Substitutions in an antibody Fv modelled against a NIPSNAP domain protein

The target was a NIPSNAP domain-containing protein from Gammaproteobacteria. The site combined a helical surface, an exposed strand edge and the loops between them.

Target sequence: MATYHLRRYFLASDDATIAYLDIWHAHVASLAALNIATEGFFTVAERPREIVALLRFAEGANPEQAICDYMASPGFTQDMVGFDMTQIKHVEVQTLSPSVGSPLT

Starting antibody Fv: VH: QVQLQESGPGLVKPSQTLSLTCSFSGFELNDELYALGWIRQPSGKGLEWLAHIMYSDYTLYNPSLKSRLTISKDTSKNQVSLKITSVTAADTAVYFCARIVMFSGSIDSWGQGTLVTVSS VL: DIQMTQSTSSLSASVGDRVTITCRASQSIGRYLNWYQQKPGKAVKLLIYWTDKLDSGVPSRFSGSGSGTDYTLTISSLQQEDFATYFCQQRGGNLITFGQGTKLEIK

Backbone model:
């Protein structure tokens, strides 16, 4: 069974949120290059400056190592060019395991 | 304001274990934005990264020293600690606590440093 | 492991000079190159992160550039307070390594 991350990004401004949401289109491909699947990325209706992403890691992968490798990758670097990373004020992460019978495995 | 303050023994005898503590304030070590770690500088020499720890307890160690290093945290006390076993004169250095920005890999806050001397 | 080389260990210059300090990585590190200033008895200070971004409060006379393996820190008009040792640092391979430092001395 795979391990998942539920990731919440909290942005400092509406403009930064719009910019980072657009970057998530590129993140889907750059994460995939490191064998990290994006199950979805989302806006949050009652929190307009929050972006949520659900990631799936390969079986046997260490998610913390995989995210560190991703953040050191050329793909991540290219995605973030022109974005002020200080606009990301908080990144909350929950590590998830599929329950028996869950549609995601 | 971010503050990092090192505490260490000053003098350690060869073969003993060197223990360092960093007390931090002005931010929370509670997400993926930051890690806390240790960098040392022998007198008149360059900087050497030793280890860092994330909020999740994920740790990374300098491979050349990994067998002698243990980094840990106590979030209830806002402290990160480093132990170095079997010290020699080569471990004499100023030891800095450091906050690492994970997105850029930069160290945006450094403690003032604490001198540790390994001597008989 | 990625090695960082600062080929010049010591550099003499005068107030008002334009100074460049170079740093080379043993393999490509992309944008993951940071610069620090160290003065005796003072905390180490971040100057430039991610190749060319000024840290908050750093004077605009400091700038960074480079790509791939070759990086520079530039001080456009040297001030008295800029005499210090400068280190580059990388994290392009998850491990952190520093250059040996370049000491900038008054001429």
């Amino acid at each position: 069974m795979a391990t998942y991350h539920l990731r919440r990004y909290f942005l400092a401004s509406d403009d930064a949120t719009i910019a980072y949401l657009d970057i998530w289109h590129a993140h889907v491909a750059s994460l995939a290059a490191l064998n990290i699947a994006t199950e979805g990325f989302f806006t949050v209706a009652e929190r307009p400056r929050e972006i949520v992403a659900l990631l799936r890691f390969a079986e046997g992968a260490n998610p913390e190592q995989a995210i560190c490798d991703y953040m050191a990758s050329p793909g991540f670097t290219q995605d973030m060019v022109g974005f002020d990373m200080t606009q990301i004020k908080h990144v909350e992460v929950q590590t998830l395991s599929p329950s028996v019978g869950s549609p995601l495995t | 304001q971010v503050q990092l303050q090192e505490s260490g023994p000053g003098l350690v005898k060869p073969s003993q274990t060197l223990s360092l503590t960093c007390s931090f304030s002005g931010f929370e070590l509670n997400d993926e934005l930051y890690a806390l770690g240790w960098i040392r500088q022998p007198s008149g020499k360059g900087l050497e990264w030793l280890a860092h720890i994330m909020y999740s307890d994920y740790t990374l160690y300098n491979p050349s020293l990994k067998s002698r290093l243990t980094i840990s945290k106590d979030t209830s006390k806002n402290q990160v600690s480093l132990k170095i076993t079997s010290v020699t004169a080569a471990d004499t250095a100023v030891y800095f606590c450091a906050r690492i920005v994970m997105f850029s890999g930069s160290i945006d806050s450094w403690g003032q440093g604490t001198l540790v001397t390994v001597s008989s | 492991d990625i090695q960082m080389t600062q080929s010049t260990s010591s550099l003499s210059a005068s107030v008002g000079d334009r100074v460049t300090i170079t740093c080379r990585a043993s393999q490509s590190i992309g944008r993951y190159l940071n610069w620090y200033q160290q003065k005796p008895g003072k905390a180490v200070k971040l100057l430039i992160y991610w190749t060319d971004k000024l840290d908050s409060g750093v004077p605009s006379r400091f700038s960074g550039s480079g790509s791939g393996t070759d990086y520079t820190l530039t001080i456009s008009s040297l001030q008295q307070e800029d005499f210090a040792t400068y280190f580059c640092q990388q994290r392009g391979g998850n491990l952190i390594t520093f250059g040996q430092g370049t000491k900038l001395e008054i001429k």

Binder residues carry the prefix H: or L: for the heavy or light chain, target residues carry none, and numbering is sequential along each chain. Initially, CDR-H1 lay along the strand at K89 to V93, CDR-H2 met the helix at E64 to C68, and CDR-H3 reached a hydrophobic patch of M71, F76, M85 and I88. The light chain touched residues between C68 and M85. All structures and effects on binding came from computation, and nothing was measured in the laboratory.

Trial 1 combined H:Y58W and L:R91M. H:Y58 had rested against E64, Q65 and C68 and hydrogen-bonded to Q65, while L:R91 had bonded to the M71 backbone. The calculation disfavored the pair relative to the start. Tryptophan kept only the packing with E64 and Q65, methionine made no lasting contact, and L:Y32 lost its bond to T77. Methionine's side chain cannot donate a hydrogen bond, which may explain part of the cost.

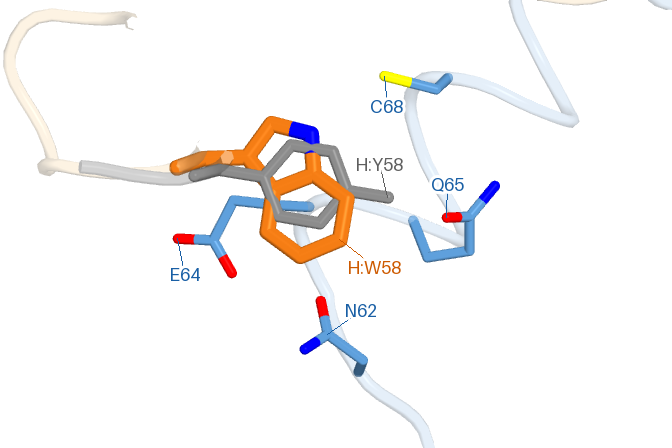
H:Y58W near N62, E64, Q65 and C68, with the old side chain gray, the new one orange and target residues blue. Throughout, dashed lines are the polar contacts of just the one model drawn; the discussion ignores those that don't recur across predictions.

Trial 2 introduced L:Y32I and L:N94R. L:Y32 had touched A72 and hydrogen-bonded to T77 and the M71 backbone; L:N94 had touched C68 and bonded to D69. The substitutions were predicted to be very harmful. No reliable binding geometry emerged, although isoleucine could not have supplied the bonds of the tyrosine hydroxyl, and arginine may have been too long for its position.

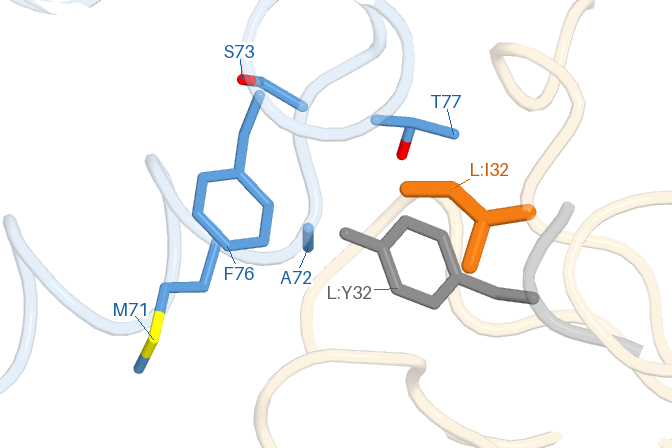
L:Y32I beside M71, A72, S73, F76 and T77.

Trial 3 made H:N30Q and H:D31N in CDR-H1. H:N30 had only grazed H90, whereas H:D31 had packed against H90 and V91, bonding to H90 and the V91 backbone. This pair was predicted to stabilize the complex and entered the running best. H:Q30 stayed peripheral, and H:N31 bonded to the backbones of K89 and V91. L:W50 gained contact with V81, while H:E32 lost its salt bridge to R7. An amide both donates and accepts hydrogen bonds, which may suit a strand edge, but neither substitution was tested alone.

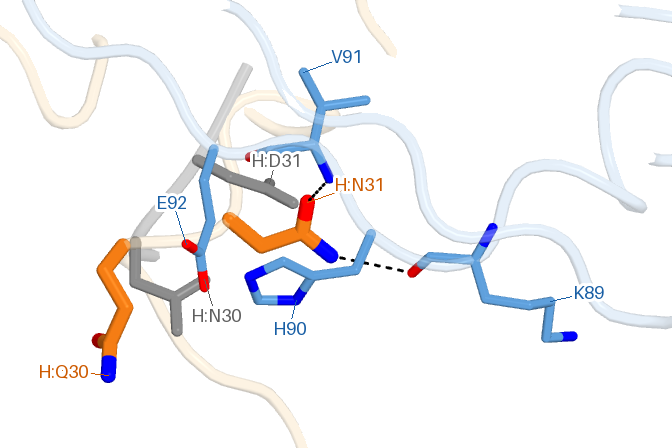
H:D31N and H:N30Q beside K89, H90, V91 and E92.

Trial 4 brought together L:Y32R, L:Y49T and L:G92W. L:Y32 had engaged M71, A72 and T77, framework residue L:Y49 had brushed D84 and T86, and L:G92 had just reached A72. The calculation strongly disfavored the variant. Its placement was uncertain, so crowding of the helix by tryptophan and loss of the tyrosine's bonds remained only possible causes.

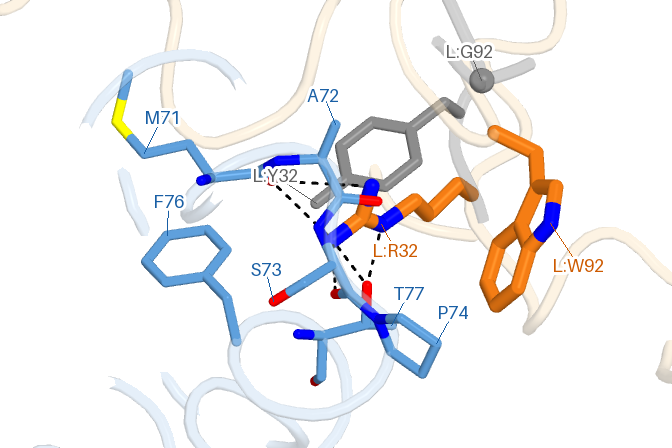
L:Y32R and L:G92W near M71, A72, S73 and T77.

Trial 5 paired H:F103M with L:Y32N. H:F103 had occupied the patch of M71, F76, M85 and I88, and L:Y32 had bonded to M71 and T77. The calculation favored the pair, and both were carried forward. Methionine reached the same hydrophobic residues, and L:N32 bonded to the A72 backbone. L:Y49 now met M85, L:W50 exchanged V81 for F76, and L:K53 bonded to the V81 backbone. A flexible side chain in the patch and a smaller one against the helix may together have let the light chain settle more closely.

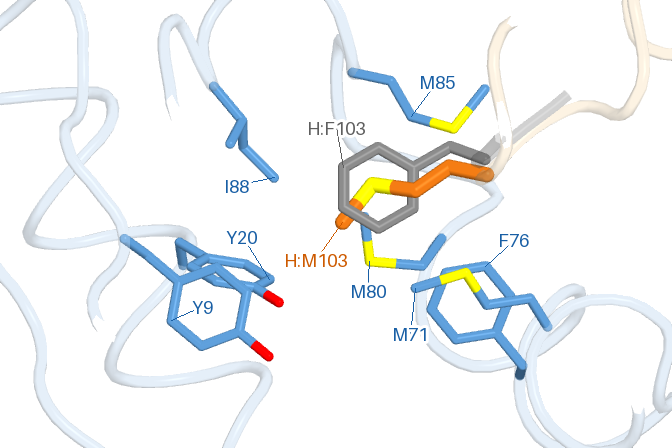
H:F103M among Y9, Y20, M71, F76, M80, M85 and I88.

Trial 6 tested H:Y58L, L:Y49S and L:W50R. H:Y58 had covered E64, Q65 and C68, L:Y49 had touched M85, and L:W50 had spanned F76, T77, M80 and M85. The set was predicted to destabilize the complex. Leucine kept the tyrosine's partners, but serine lost contact and arginine retained only M85. Light-chain contacts with V81 disappeared, and L:N32 moved its bond from A72 to T77. Reduced aromatic cover over the target's methionines was a likely cause.

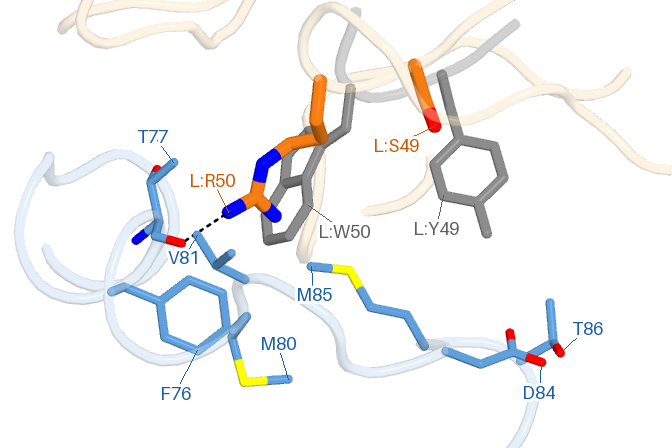
L:W50R and L:Y49S near F76, T77, M80, V81 and M85.

Trial 7 combined H:Y58R and L:R91K. The tyrosine had lain on E64, Q65 and C68, and the arginine had touched A72 while bonding to the M71 backbone. Severe destabilization was predicted, with no dependable arrangement of the complex. Lysine preserves the charge but lacks arginine's reach and flat guanidinium group, which may have mattered, though the heavy-chain substitution could also have been responsible.

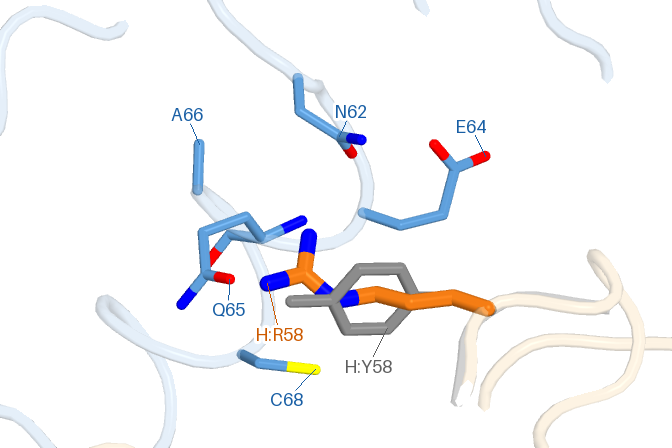
H:Y58R laid onto the earlier design's pose, near E64, Q65 and C68.

Trial 8 made L:N32L and L:N94V. L:N32 had bonded to the A72 backbone, and L:N94 to D69 while touching C68. The pair was strongly disfavored by the calculation, and the binder could not be placed with confidence. Neither new side chain can form hydrogen bonds, suggesting that this helix needed a polar partner at one or both positions.

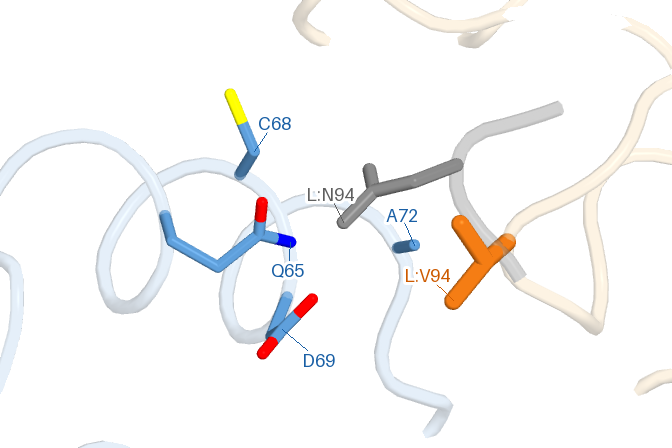
L:N94V beside Q65, C68, D69 and A72.

Trial 9 joined H:S104D to L:R91K. The serine had touched M85, and the arginine had engaged M71 and A72. These substitutions were predicted to be very harmful and left no trustworthy contacts to inspect. A second setback with lysine cast suspicion on it, but a carboxylate beside hydrophobic M85 was also a plausible cost.

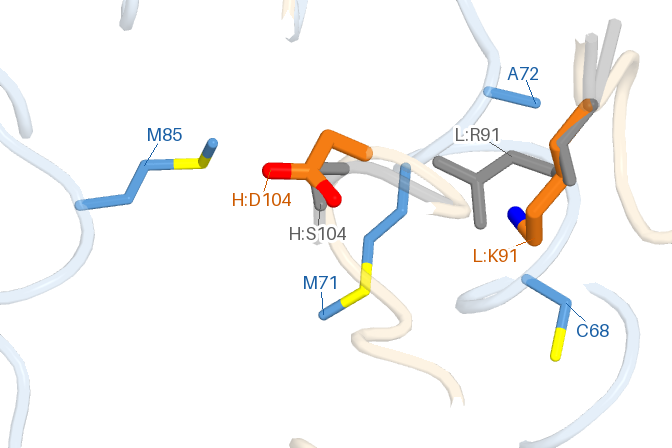
L:R91K and H:S104D laid onto the earlier design's pose, with C68, M71, A72 and M85.

Trial 10 comprised H:N31D, H:Y58F and L:K53I. H:N31 had bonded to the K89 and V91 backbones, H:Y58 had covered E64, Q65 and C68, and L:K53 had bonded to the V81 backbone. The set was predicted to be harmless but no better, so the running best stood. Aspartate traded the K89 bond for one to H90, phenylalanine kept the ring's contacts, and isoleucine lost V81. H:V101 gained contact with M85, so small gains and losses may have cancelled.

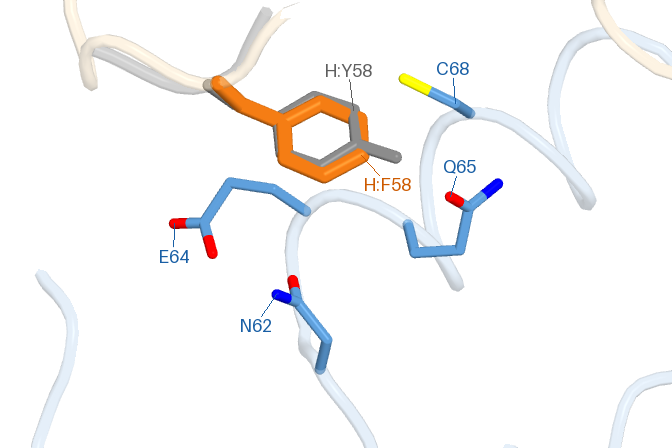
H:Y58F near N62, E64, Q65 and C68.

Trial 11 tried H:Y58F with L:R31K, replacing side chains that had rested on the E64 to C68 helix and on V81, respectively. The calculation had no real preference, and neither was retained. Both new residues kept those contacts, although L:N32 lost its bond to A72. The hydroxyl of H:Y58 thus appeared dispensable.

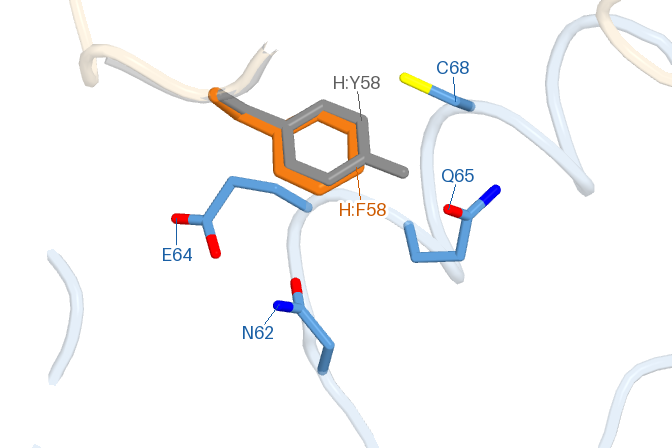
H:Y58F shown with N62, E64, Q65 and C68.

Trial 12 introduced H:D57G, H:I107F and L:N32H. Of the old residues, only L:N32 had held a steady contact, with the A72 backbone. The predicted effect was neutral, leaving the running best unchanged. Histidine bonded to T77 and the backbones of M71 and A72, but L:R91 lost its own bond to M71, perhaps offsetting the gain. The two heavy-chain positions stayed out of contact.

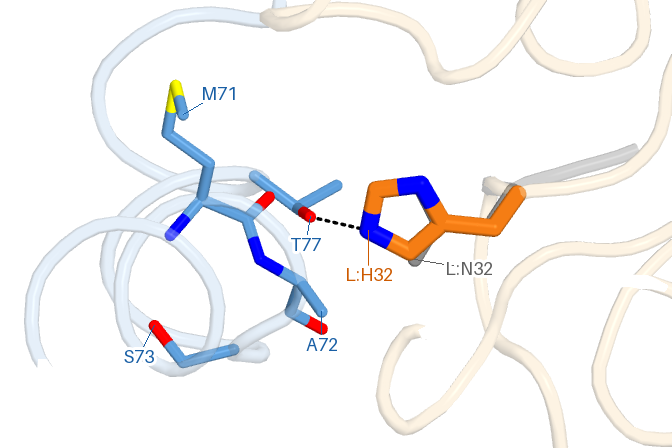
L:N32H beside M71, A72, S73 and T77.

Trial 13 combined H:L33I and L:R91P. The leucine had packed along I88, K89, H90 and V91, and the arginine had engaged M71 and A72. The pair was predicted to destabilize the complex greatly. Isoleucine kept only I88, and proline scarcely reached A72. H:N31 and H:E32 lost their bonds to the strand backbone, and new contacts with R7, E64 and M85 did not compensate. Isoleucine's branching near the backbone may have displaced CDR-H1 while proline removed an anchor on the helix.

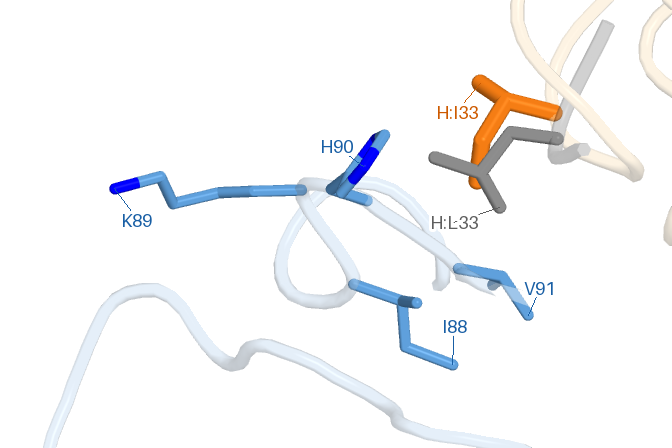
H:L33I beside I88, K89, H90 and V91.

Trial 14 made H:E32L, H:L33Y and H:S56T. H:E32 had touched V91 and V93 and paired backbone to backbone with V91, H:L33 had lain along I88 to V91, and H:S56 had touched E64. The calculation disfavored this set by a wide margin and gave no credible pose. Tyrosine may have been too bulky beside the strand, but no contacts were available to show it.

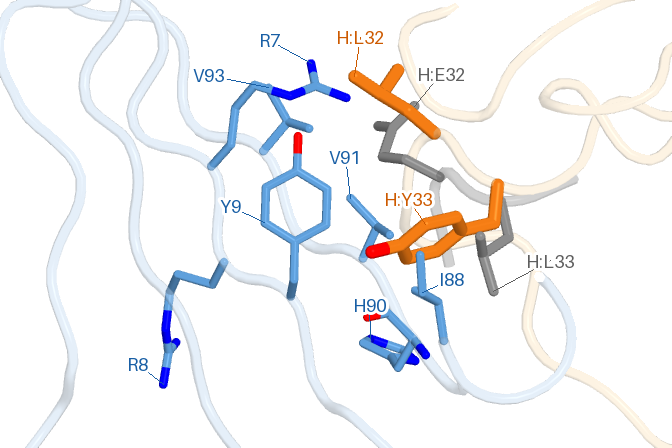
H:L33Y and H:E32L laid onto the earlier design's pose, near R7, Y9, I88, H90, V91 and V93.

Trial 15 tested H:Q30D, H:Y58F and L:D52N. H:Q30 had skimmed H90 and V91, H:Y58 had covered E64, Q65 and C68, and L:D52 had made no persistent contact. The set was predicted to be helpful and became part of the running best. Contacts at the substituted positions hardly changed. Elsewhere, H:E32 regained its salt bridge to R7, H:V101 met M85, and H:M102 took over M71 from H:M103, while H:N31 lost its K89 bond and L:W50 lost F76. The benefit may have been indirect and could not be assigned to one substitution, particularly as H:Y58F had appeared in two neutral trials.

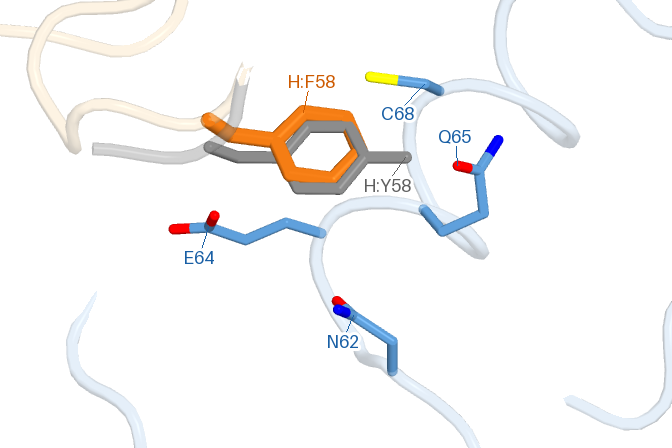
H:Y58F alongside N62, E64, Q65 and C68.

Trial 16 comprised H:D30N, H:I107V and L:N32Y. H:D30 had grazed H90, H:I107 had lacked steady contact, and L:N32 had bonded to the A72 backbone. The combination was predicted to be harmful. Tyrosine bonded to the M71 and S73 backbones and packed against A72, S73 and T77, while the other positions behaved as before. These broader contacts did not explain the result.

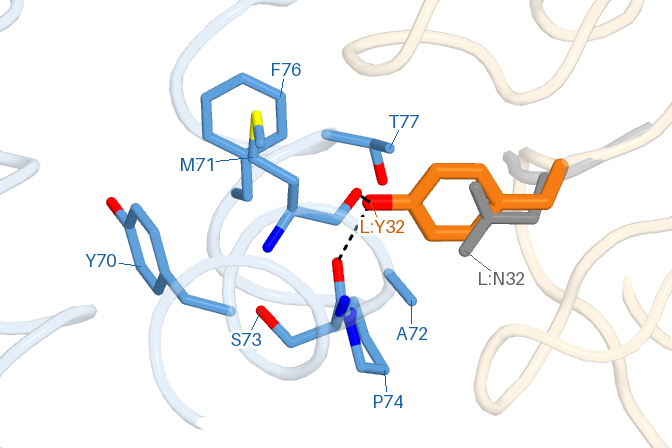
L:N32Y near M71, A72, S73 and T77.

Trial 17 paired H:S104R with L:Y49V, both at positions that had touched M85. The calculation disfavored them. Arginine still reached M85, but valine did not, and H:V101 also lost it. L:N32 lost its A72 bond, although L:W50 gained V81. Thinner packing around M85 was a likely cause, in line with trial 6.

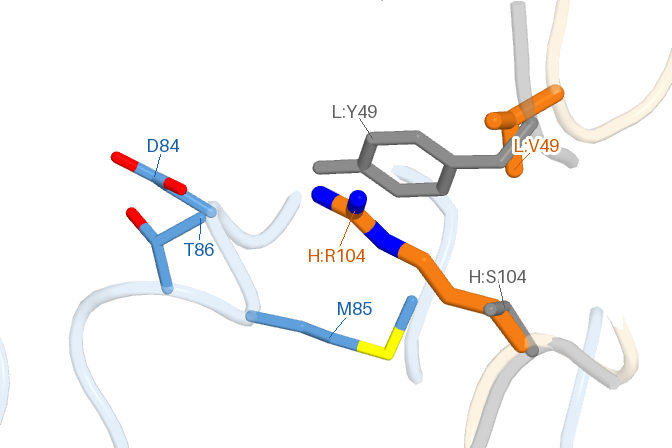
H:S104R and L:Y49V beside D84, M85 and T86.

The best design overall came from trial 15 and was strongly favored over the start by the calculation. Relative to the start, it carried H:N30D, H:D31N, H:Y58F, H:F103M, L:Y32N and L:D52N.

Final sequence: VH: QVQLQESGPGLVKPSQTLSLTCSFSGFELDNELYALGWIRQPSGKGLEWLAHIMYSDFTLYNPSLKSRLTISKDTSKNQVSLKITSVTAADTAVYFCARIVMMSGSIDSWGQGTLVTVSS VL: DIQMTQSTSSLSASVGDRVTITCRASQSIGRNLNWYQQKPGKAVKLLIYWTNKLDSGVPSRFSGSGSGTDYTLTISSLQQEDFATYFCQQRGGNLITFGQGTKLEIK

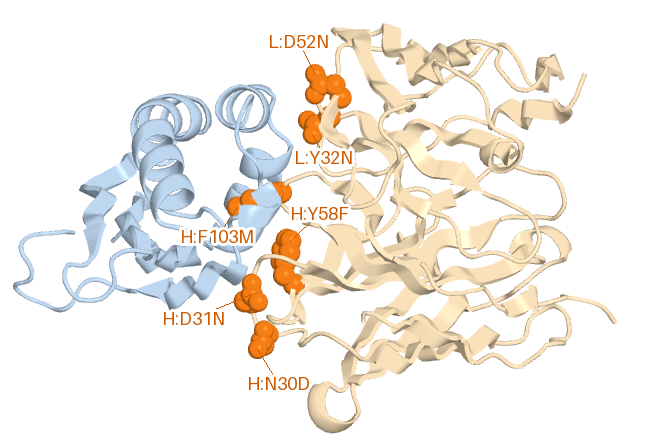
The whole final complex, with the target pale blue, the binder pale orange and side chains that differ from the start as orange spheres.

Taken together, the predictions favored a binder matched to three surfaces, although no trial isolated a single substitution. At the strand edge, they favored a short hydrogen-bonding residue such as H:N31 against the V91 backbone, H:E32 paired with V91 and within reach of R7, and H:L33 packed along I88 to V91. Over the hydrophobic patch around M85, they favored nonpolar side chains at H:V101, H:M102 and H:M103, the small H:S104, and aromatic rings at L:Y49 and L:W50. Along the helix, they favored a ring such as H:F58 over E64, Q65 and C68, with hydrogen bonds from L:R91 to the M71 backbone, L:N32 to the A72 backbone and L:N94 to D69. Histidine was tolerated in place of L:N32.

The predictions disfavored combinations that replaced H:L33, L:R91 or L:N94, removed the aromatic rings beside M85, put a charge in place of H:S104, or set an aliphatic residue or arginine at light-chain position 32. Even conservative exchanges, leucine to isoleucine and arginine to lysine, featured in some of the largest predicted losses.